# Shaping a minibinder against the copper chaperone PCu(A)C

Our target is PCu(A)C, a copper chaperone from Caulobacteraceae. The site spans several of its strands and the adjoining loops.

Target sequence: MKRFAPLLLLALAACGSPAAKPSAGARVEVTDPWCRATPNGAPTGGCFVTLTAIGGGDRLVRVSTDRARTVQIHEMSTGGGVMKMGEMAEGLLLPDGRPQALAPGGSHIMLVGLTGPLVAGETVTLALTFQHAPQMDVRAQVRPIGATAGADHMAH

The starting minibinder, 88 residues long: DLDVYFGRDGDEYYYAVAIIRARSRREFRRLLRRFRRRLRRFLRRHAPEYADEIDDDGLPEDYLLEMFYHREGDRHVFQFVFGFRRRR

In silico complex, binder last:
């Protein structure tokens, strides 16, 4: 009796791409979103954040903002004596339950072709697109040019 | 092509921002040398305790806060941010 209605709904859902719908209960927690201020005329800015996937692993696929022409997720790491630097075209992997930091001196969100300077005290809205979790908007505080990484250092 | 911005970030930092657009490693090294000369001059004027710490070669990595890289056509575009904590 009720079994016919659920099967029809599942059949309709099967017509779409397997990766098109968010997983139920999937979400990403966002910690310490901020951007570094830029001098007037600088073409590029950087934003930083820590992301934790909840309810299964995920991937940050794309970032966008109205403050830049394009946004890239950039890798910067030194492993085994090799420096890796460049756009992460496949996005940032978010292992289940493990915080992944995009921080100064490491991987970061790069705002290319700024529409104007990032001024300390402003906010930048970053639209984050994930493989599984729903898209979300994050308000990143613009910090002074001399700001350093590490949330604990900001407390004191 | 070399653009350089110097300034003060409140009472905490002097900063330098260098934007280098280069087609080759040789052009990059030439522009970086020009930046180092300008940086050393700025530091001698405003923060002399740091001026002697800028080596004659390479990037002054001890003071590097950020580096951005991307391509614009046939050019490599680097944007460096350096910070020098003000001492009292």
């Amino acid at each position: 009796m009720k079994r016919f209605a659920p099967l029809l709904l599942l059949a309709l859902a099967a017509c779409g791409s397997p990766a098109a719908k968010p997983s139920a209960g999937a979400r990403v927690e966002v910690t310490d979103p901020w951007c570094r201020a830029t001098p007037n005329g600088a073409p590029t800015g950087g934003c930083f954040v820590t992301l934790t996937a909840i309810g299964g692993g995920d991937r940050l696929v794309r970032v966008s903002t109205d403050r830049a022409r394009t946004v890239q997720i950039h890798e910067m790491s030194t492993g085994g004596g090799v420096m890796k630097m460049g756009e992460m075209a496949e996005g940032l992997l978010l292992p289940d339950g493990r915080p992944q930091a995009l921080a100064p001196g490491g991987s970061h969100i790069m705002l290319v072709g700024l529409t104007g300077p990032l001024v300390a005290g402003e906010t930048v809205t970053l639209a984050l697109t994930f493989q599984h979790a729903p898209q979300m908007d994050v308000r990143a505080q613009v910090r002074p040019i001399g700001a350093t990484a590490g949330a604990d250092h900001m407390a004191h | 092509d070399l653009d350089v911005y110097f300034g003060r970030d409140g009472d905490e930092y002097y900063y330098a921002v260098a934007i280098i657009r280069a087609r080759s490693r040789r052009e990059f090294r030439r522009l970086l040398r020009r930046f180092r000369r300008r940086l050393r001059r700025f530091l001698r004027r405003h923060a002399p305790e740091y001026a002697d710490e800028i080596d004659d070669d390479g990037l002054p990595e001890d003071y590097l806060l950020e580096m951005f890289y991307h391509r614009e056509g046939d050019r490599h575009v680097f944007q460096f941010v350096f910070g020098f904590r003000r001492r009292r």

All structures and binding effects here are computed rather than measured, and may be mistaken. Mutated residues always belong to the binder, and the residues they touch belong to the target.

## 1. Positions 9 and 66

We change aspartate 9 to glutamate and glutamate 66 to aspartate. Asp9 holds the target's Pro144–Gly146 loop, while Glu66 touches Phe48 and forms a salt bridge with Arg36. Does this mutant retain less affinity than the starting design?

No, it is predicted to hold far more, and we keep both mutations. Glu9 preserves the hydrogen bonds to the loop's backbone, Asp66 keeps the bridge but leaves Phe48, and binder Tyr5 gains Gly41. The new lengths may position the acids better, though we cannot credit either alone.

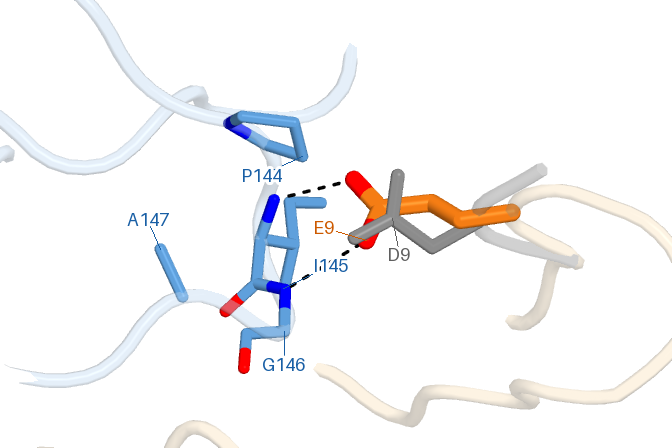
Aspartate 9 to glutamate beside Pro144–Ala147, with the old side chain gray, the new orange and target residues blue. These views use one predicted model apiece and draw its polar contacts as dashes; the text follows the consensus of the predictions, so the two can differ.

## 2. Positions 13 and 68

Tyr13 rests against Gly146, and Phe68 sits among Thr44, Gly45, Gly46, His108 and Met110. Can you tell me whether changing tyrosine 13 to histidine and phenylalanine 68 to tryptophan makes a weaker binder?

Yes, a far weaker one, by prediction. His13 only grazes Gly146, while Trp68 keeps the same neighbours. Lost loop contact or crowding by the larger ring could be responsible.

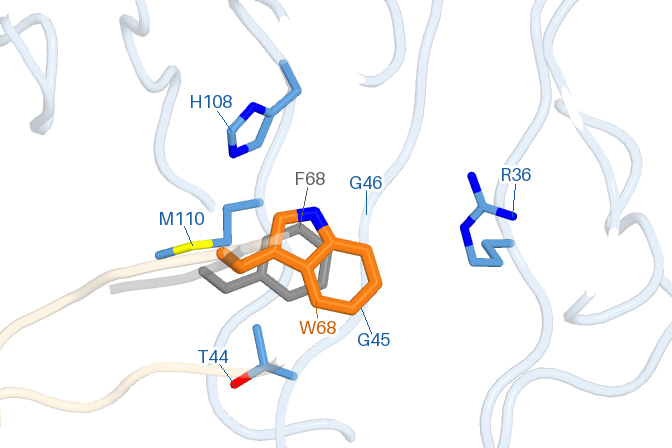
Phenylalanine 68 to tryptophan, with target Thr44–Gly46, His108 and Met110.

## 3. Positions 66 and 69

Asp66 pairs with Arg36, while Tyr69 touches Met85 and makes a backbone hydrogen bond to His74. Would aspartate 66 to glutamate, with tyrosine 69 to tryptophan, strengthen the grip?

No, the computed grip weakens. Glu66 keeps the salt bridge, and Trp69 lies against His74 and Met85 without the hydrogen bond. That loss or the longer acid may explain it.

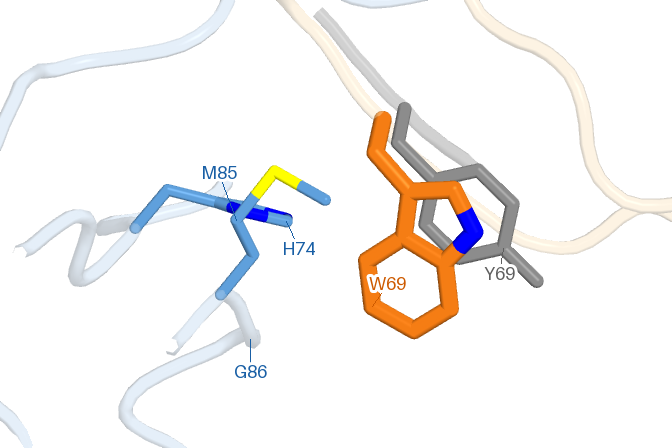
Tyrosine 69 to tryptophan, with target His74, Met85 and Gly86.

## 4. Positions 9 and 17

Glu9 hydrogen-bonds to the backbone of Ile145 and Gly146, and Val17 touches Pro39. Would you expect glutamate 9 to histidine and valine 17 to isoleucine to help engagement?

No, they are predicted to hinder it. Ile17 additionally reaches Ile145, but His9 touches only Pro144, and binder Tyr5 leaves Gly41. The added hydrophobic contact probably cannot repay the lost hydrogen bonds.

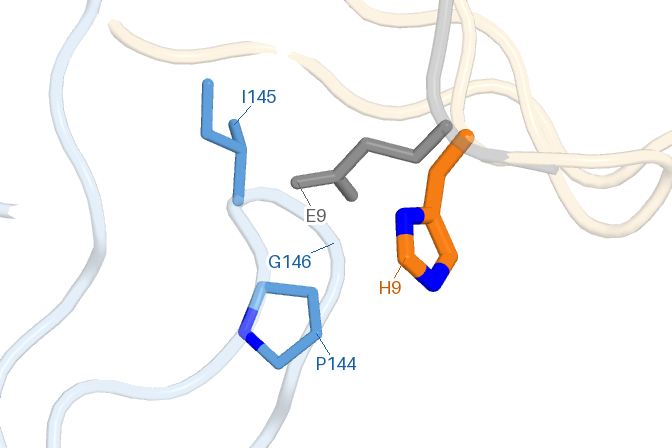
Glutamate 9 to histidine, with target Pro144, Ile145 and Gly146.

## 5. Positions 9 and 69

Now take glutamate 9 to glutamine, at the same loop, and tyrosine 69 to tryptophan, beside His74 and Met85. Is this a stronger or a weaker candidate?

Neither; it is modelled as about equivalent, so the best design so far stands. Gln9 keeps the loop hydrogen bonds, suggesting that these matter more than charge. Trp69 now retains the His74 bond and also touches Gly86.

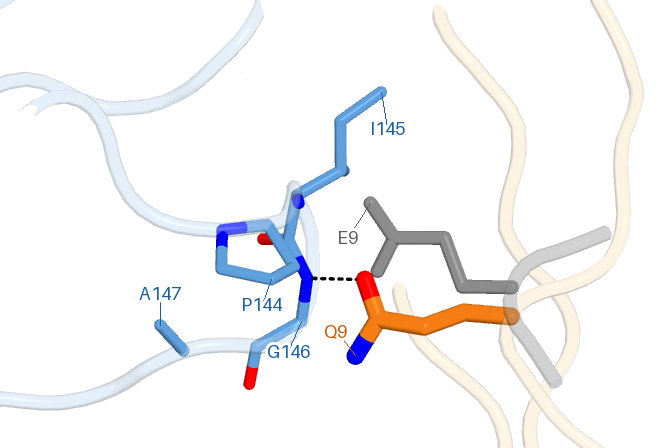
Glutamate 9 to glutamine, with target Pro144–Ala147.

## 6. Positions 66 and 68

Asp66 meets Arg36, and Phe68 spans the patch formed by Thr44–Gly46, His108 and Met110. With aspartate 66 to glutamate and phenylalanine 68 to isoleucine, does the mutant retain less affinity than the best design so far?

Yes, far less is predicted. Glu66 regains Phe48, but Ile68 misses Gly46 and His108, and binder Gln79 stops resting against Thr44. Glycines leave backbone exposed, and a flat ring plausibly covers it better than a branched chain.

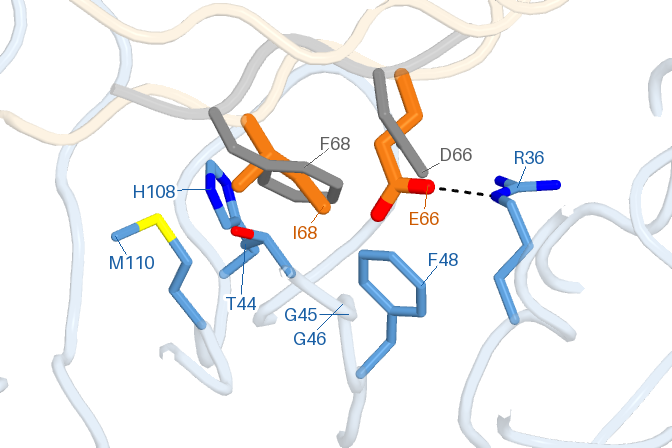
Phenylalanine 68 to isoleucine and aspartate 66 to glutamate, with target Arg36, Thr44–Gly46, Phe48, His108 and Met110.

## 7. Positions 15 and 17

Tyr15 leans on Ile145, and Val17 on Pro39. Would tyrosine 15 to leucine and valine 17 to methionine strengthen the grip?

No, the predicted grip weakens greatly. Both contacts survive and Leu15 adds Arg36, but the binder shifts: its Glu9 loses the Gly146 bond, its Met67 leaves Met76, and its Phe68 leaves Gly45. The original pair may help seat the whole sheet.

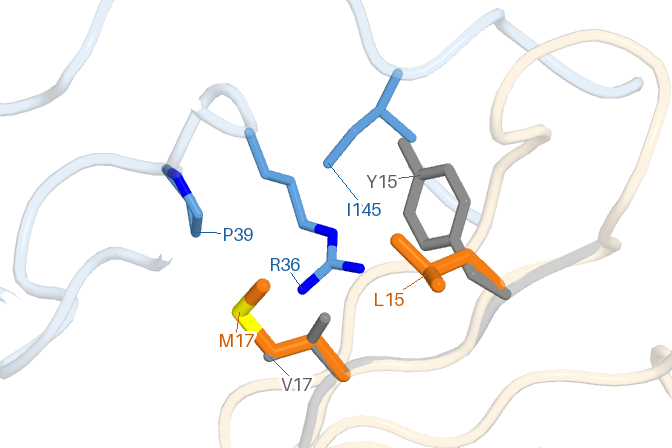
Tyrosine 15 to leucine and valine 17 to methionine near target Arg36, Pro39 and Ile145, with the old binder overlaid on the new pose.

## 8. Positions 65 and 68

Leu65 only brushes the target, including Gly105, while Phe68 covers the glycine patch. Would you expect leucine 65 to glycine and phenylalanine 68 to asparagine to help?

No, they are expected to hinder engagement severely. Gly65 makes a backbone hydrogen bond with Gly105, and Asn68 bonds to His108 but leaves Gly45 and Gly46. Binder Tyr69 also loses its His74 bond. New polar contacts seem a poor substitute for the ring, and glycine may loosen the strand.

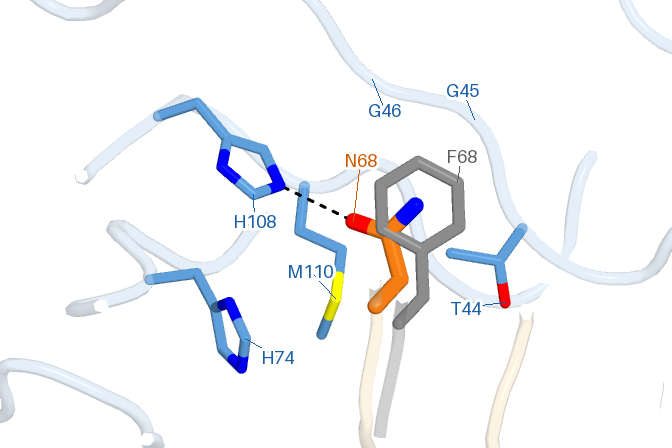
Phenylalanine 68 to asparagine, with target Thr44–Gly46, His74, His108 and Met110.

## 9. Positions 67 and 79

Met67 nestles against Met76 and Met85, while Gln79 hydrogen-bonds to the backbone of Thr44. Do methionine 67 to phenylalanine and glutamine 79 to asparagine give a stronger or a weaker candidate?

Weaker, the prediction says. Phe67 keeps both methionines, and Asn79 touches Thr44 without bonding to it. The shorter amide may fall short, or the rigid ring may fit less well.

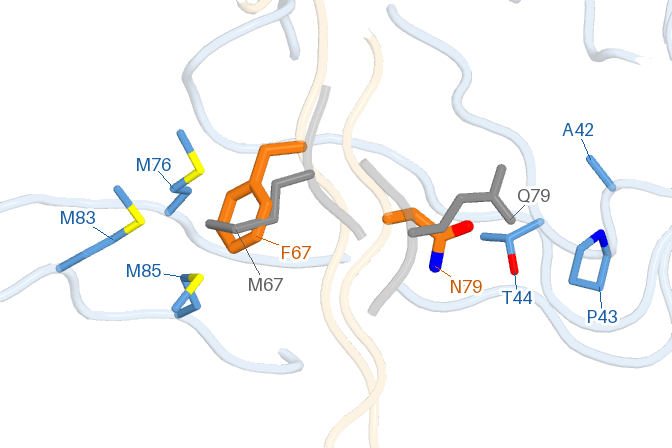
Methionine 67 to phenylalanine and glutamine 79 to asparagine, with target Thr44, Met76, Met83 and Met85.

## 10. Positions 68 and 69

Phe68 lies over the glycine patch, and Tyr69 meets His74 and Met85. Might you tell me whether phenylalanine 68 to asparagine, with tyrosine 69 to leucine, makes a weaker binder?

Yes, much weaker, as computed. Leu69 preserves tyrosine's contacts, whereas Asn68 again bonds to His108 and abandons Gly45 and Gly46. The missing ring at 68 is the likelier cause.

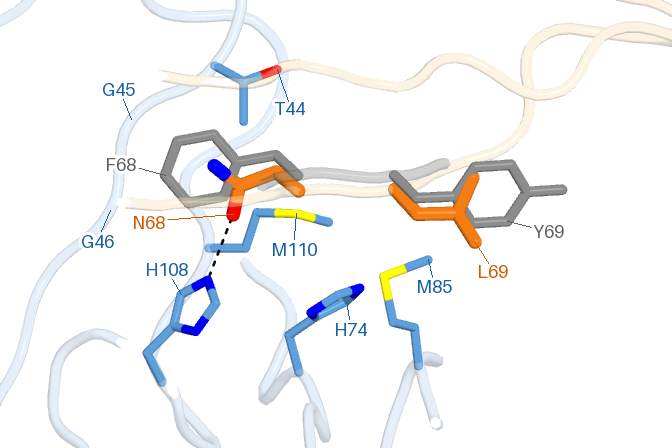
Phenylalanine 68 to asparagine and tyrosine 69 to leucine, with target Thr44–Gly46, His74, Met85, His108 and Met110.

## 11. Positions 15 and 68

Consider tyrosine 15 to glutamine, against Ile145, and phenylalanine 68 to leucine, over the glycine patch. Does this mutant retain less affinity?

Yes, its predicted affinity falls sharply. Gln15 adds Pro39 and a hydrogen bond to the Ala37 backbone, but Leu68 keeps only His108 and Met110. Binder Glu9 loses its Gly146 bond, and binder His70 leaves Val112. Hydrophobicity alone may be insufficient at 68, though position 15 could share the blame.

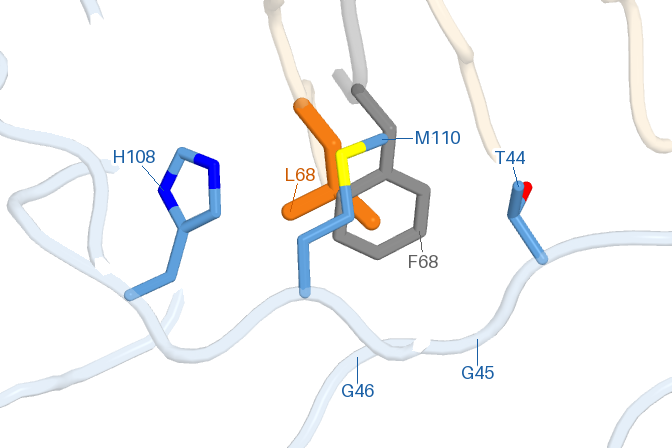
Phenylalanine 68 to leucine, with target Thr44–Gly46, His108 and Met110.

## 12. Positions 65 and 79

Leu65 skims Arg36 and nearby loops, while Gln79 both touches and bonds to Thr44. Would leucine 65 to glutamate and glutamine 79 to lysine strengthen the grip?

No, the modelled grip is far weaker. Glu65 hardly reaches the target. Lys79 keeps the hydrogen bond, but neither it nor binder Phe68 now rests against Thr44. The new charges may pay for shedding water without finding firm ionic partners.

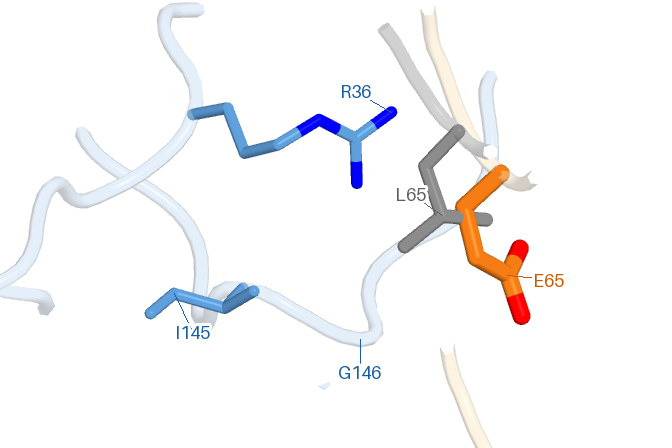
Leucine 65 to glutamate, with target Arg36, Ile145 and Gly146.

## 13. Positions 5 and 13

Tyr5 touches Pro39 and Gly41, hydrogen-bonding to the latter's backbone, and Tyr13 touches Gly146. Would you expect tyrosine 5 to phenylalanine and tyrosine 13 to phenylalanine to help?

Yes, they are predicted to help, and this becomes the best design so far. Phe5 gives up the bond but adds Ala42, while Phe13 adds Ile145. Without their hydroxyls, one or both rings may settle better against these largely nonpolar loops.

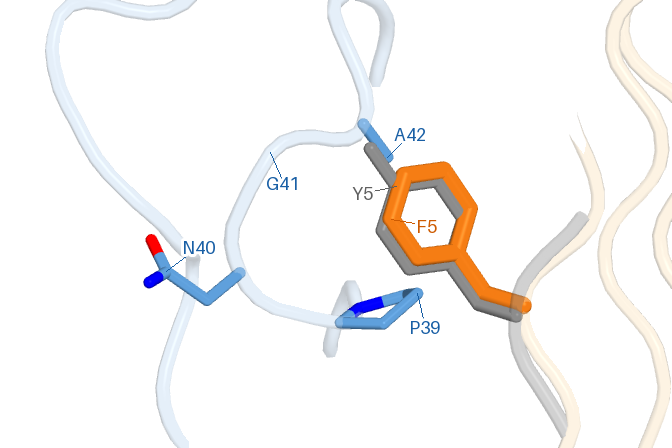
Tyrosine 5 to phenylalanine, with target Pro39–Ala42.

## 14. Positions 13 and 65

Phe13 covers Ile145 and Gly146, and Leu65 now also meets Ile145. Do phenylalanine 13 to aspartate and leucine 65 to glutamate give a stronger or a weaker candidate?

Far weaker, by prediction. Glu65 forms a salt bridge with Arg36, but Asp13 finds no lasting contact, and the binder shifts, its Phe5 leaving Gly41 and Ala42. Stripping hydrophobic cover from Ile145 probably costs more than the bridge returns.

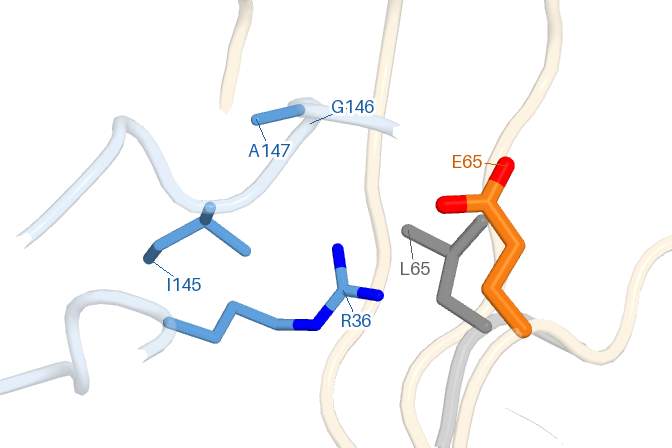
Leucine 65 to glutamate, with target Arg36 and Ile145–Ala147.

## 15. Positions 5 and 9

Phe5 lies along Pro39, Gly41 and Ala42, while Glu9 holds Pro144–Gly146. Can you tell me whether phenylalanine 5 to tryptophan and glutamate 9 to arginine make a weaker binder?

Yes, a weaker one is predicted. Trp5 adds a hydrogen bond to the Asn40 backbone, but Arg9 loses the Gly146 bond and its snug contact with Ile145. The looser hold on that loop may outweigh the gain.

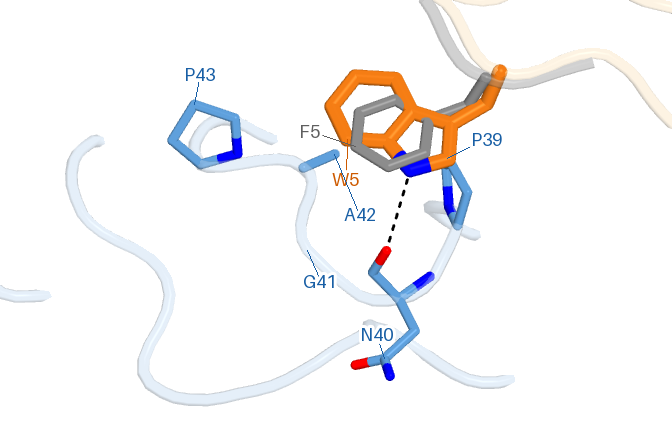
Phenylalanine 5 to tryptophan, with target Pro39–Pro43.

## 16. Positions 19 and 69

Ile19 touches Pro43, and Tyr69 bonds through its backbone to His74. With isoleucine 19 to valine and tyrosine 69 to proline, does the mutant retain less affinity?

No, it is predicted to retain about the same, and neither mutation is kept. Val19 still reaches Pro43, and Pro69 touches His74 and Met85, while binder Met67 leaves Met85. The His74 bond survives, presumably through the carbonyl, since proline has no backbone NH.

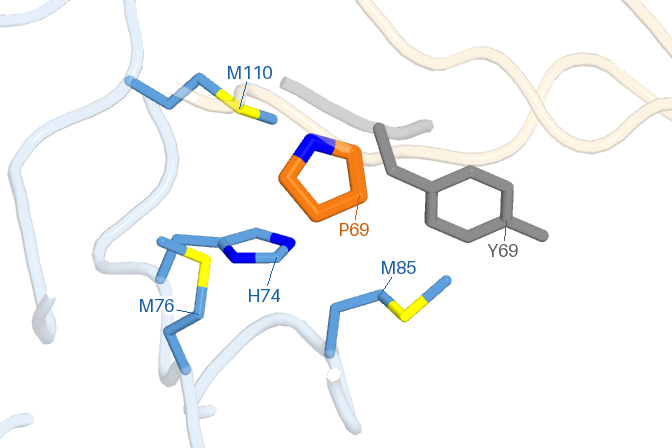
Tyrosine 69 to proline, with target His74, Met76, Met85 and Met110.

## What this target wants

The best design overall is mutant 13, predicted to bind far better than the start. It carries aspartate 9 to glutamate, glutamate 66 to aspartate, and tyrosines 5 and 13 to phenylalanine.

Final sequence: DLDVFFGREGDEFYYAVAIIRARSRREFRRLLRRFRRRLRRFLRRHAPEYADEIDDDGLPEDYLLDMFYHREGDRHVFQFVFGFRRRR

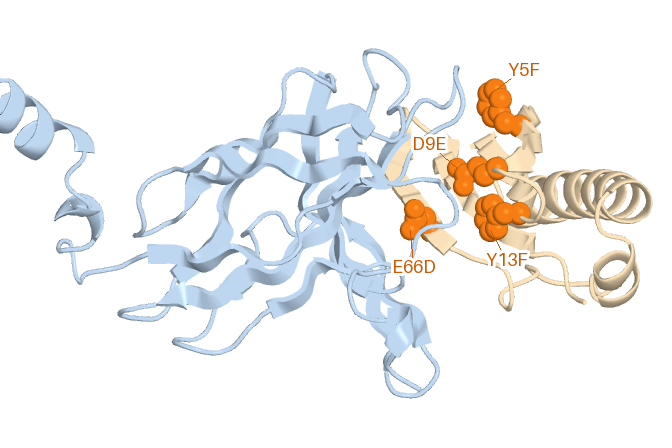
The final complex, with the target pale blue, the binder pale orange and side chains that differ from the start as orange spheres.

Because mutations came in pairs, each position's role is an inference. The predictions favor phenylalanine at binder position 68, covering target Thr44–Gly46, His108 and Met110; every mutant replacing it fares far worse. They also favor Phe5 and Val17 near target Pro39, and Phe13, Tyr15 and Leu65 around target Ile145. Binder Met67 meets the target's methionines, and binder His70, never varied, meets Met110 and Val112.

Among the binder's polar contacts, the predictions favor glutamate or perhaps glutamine at 9 for the Ile145–Gly146 backbone, aspartate at 66 for Arg36, and glutamine at 79 for Thr44. Position 69 appears tolerant provided its backbone bond to His74 survives.

They argue against histidine or arginine at 9, new charges at 13, 65 or 79, and trading an aromatic ring's broad contact for an extra hydrogen bond or salt bridge.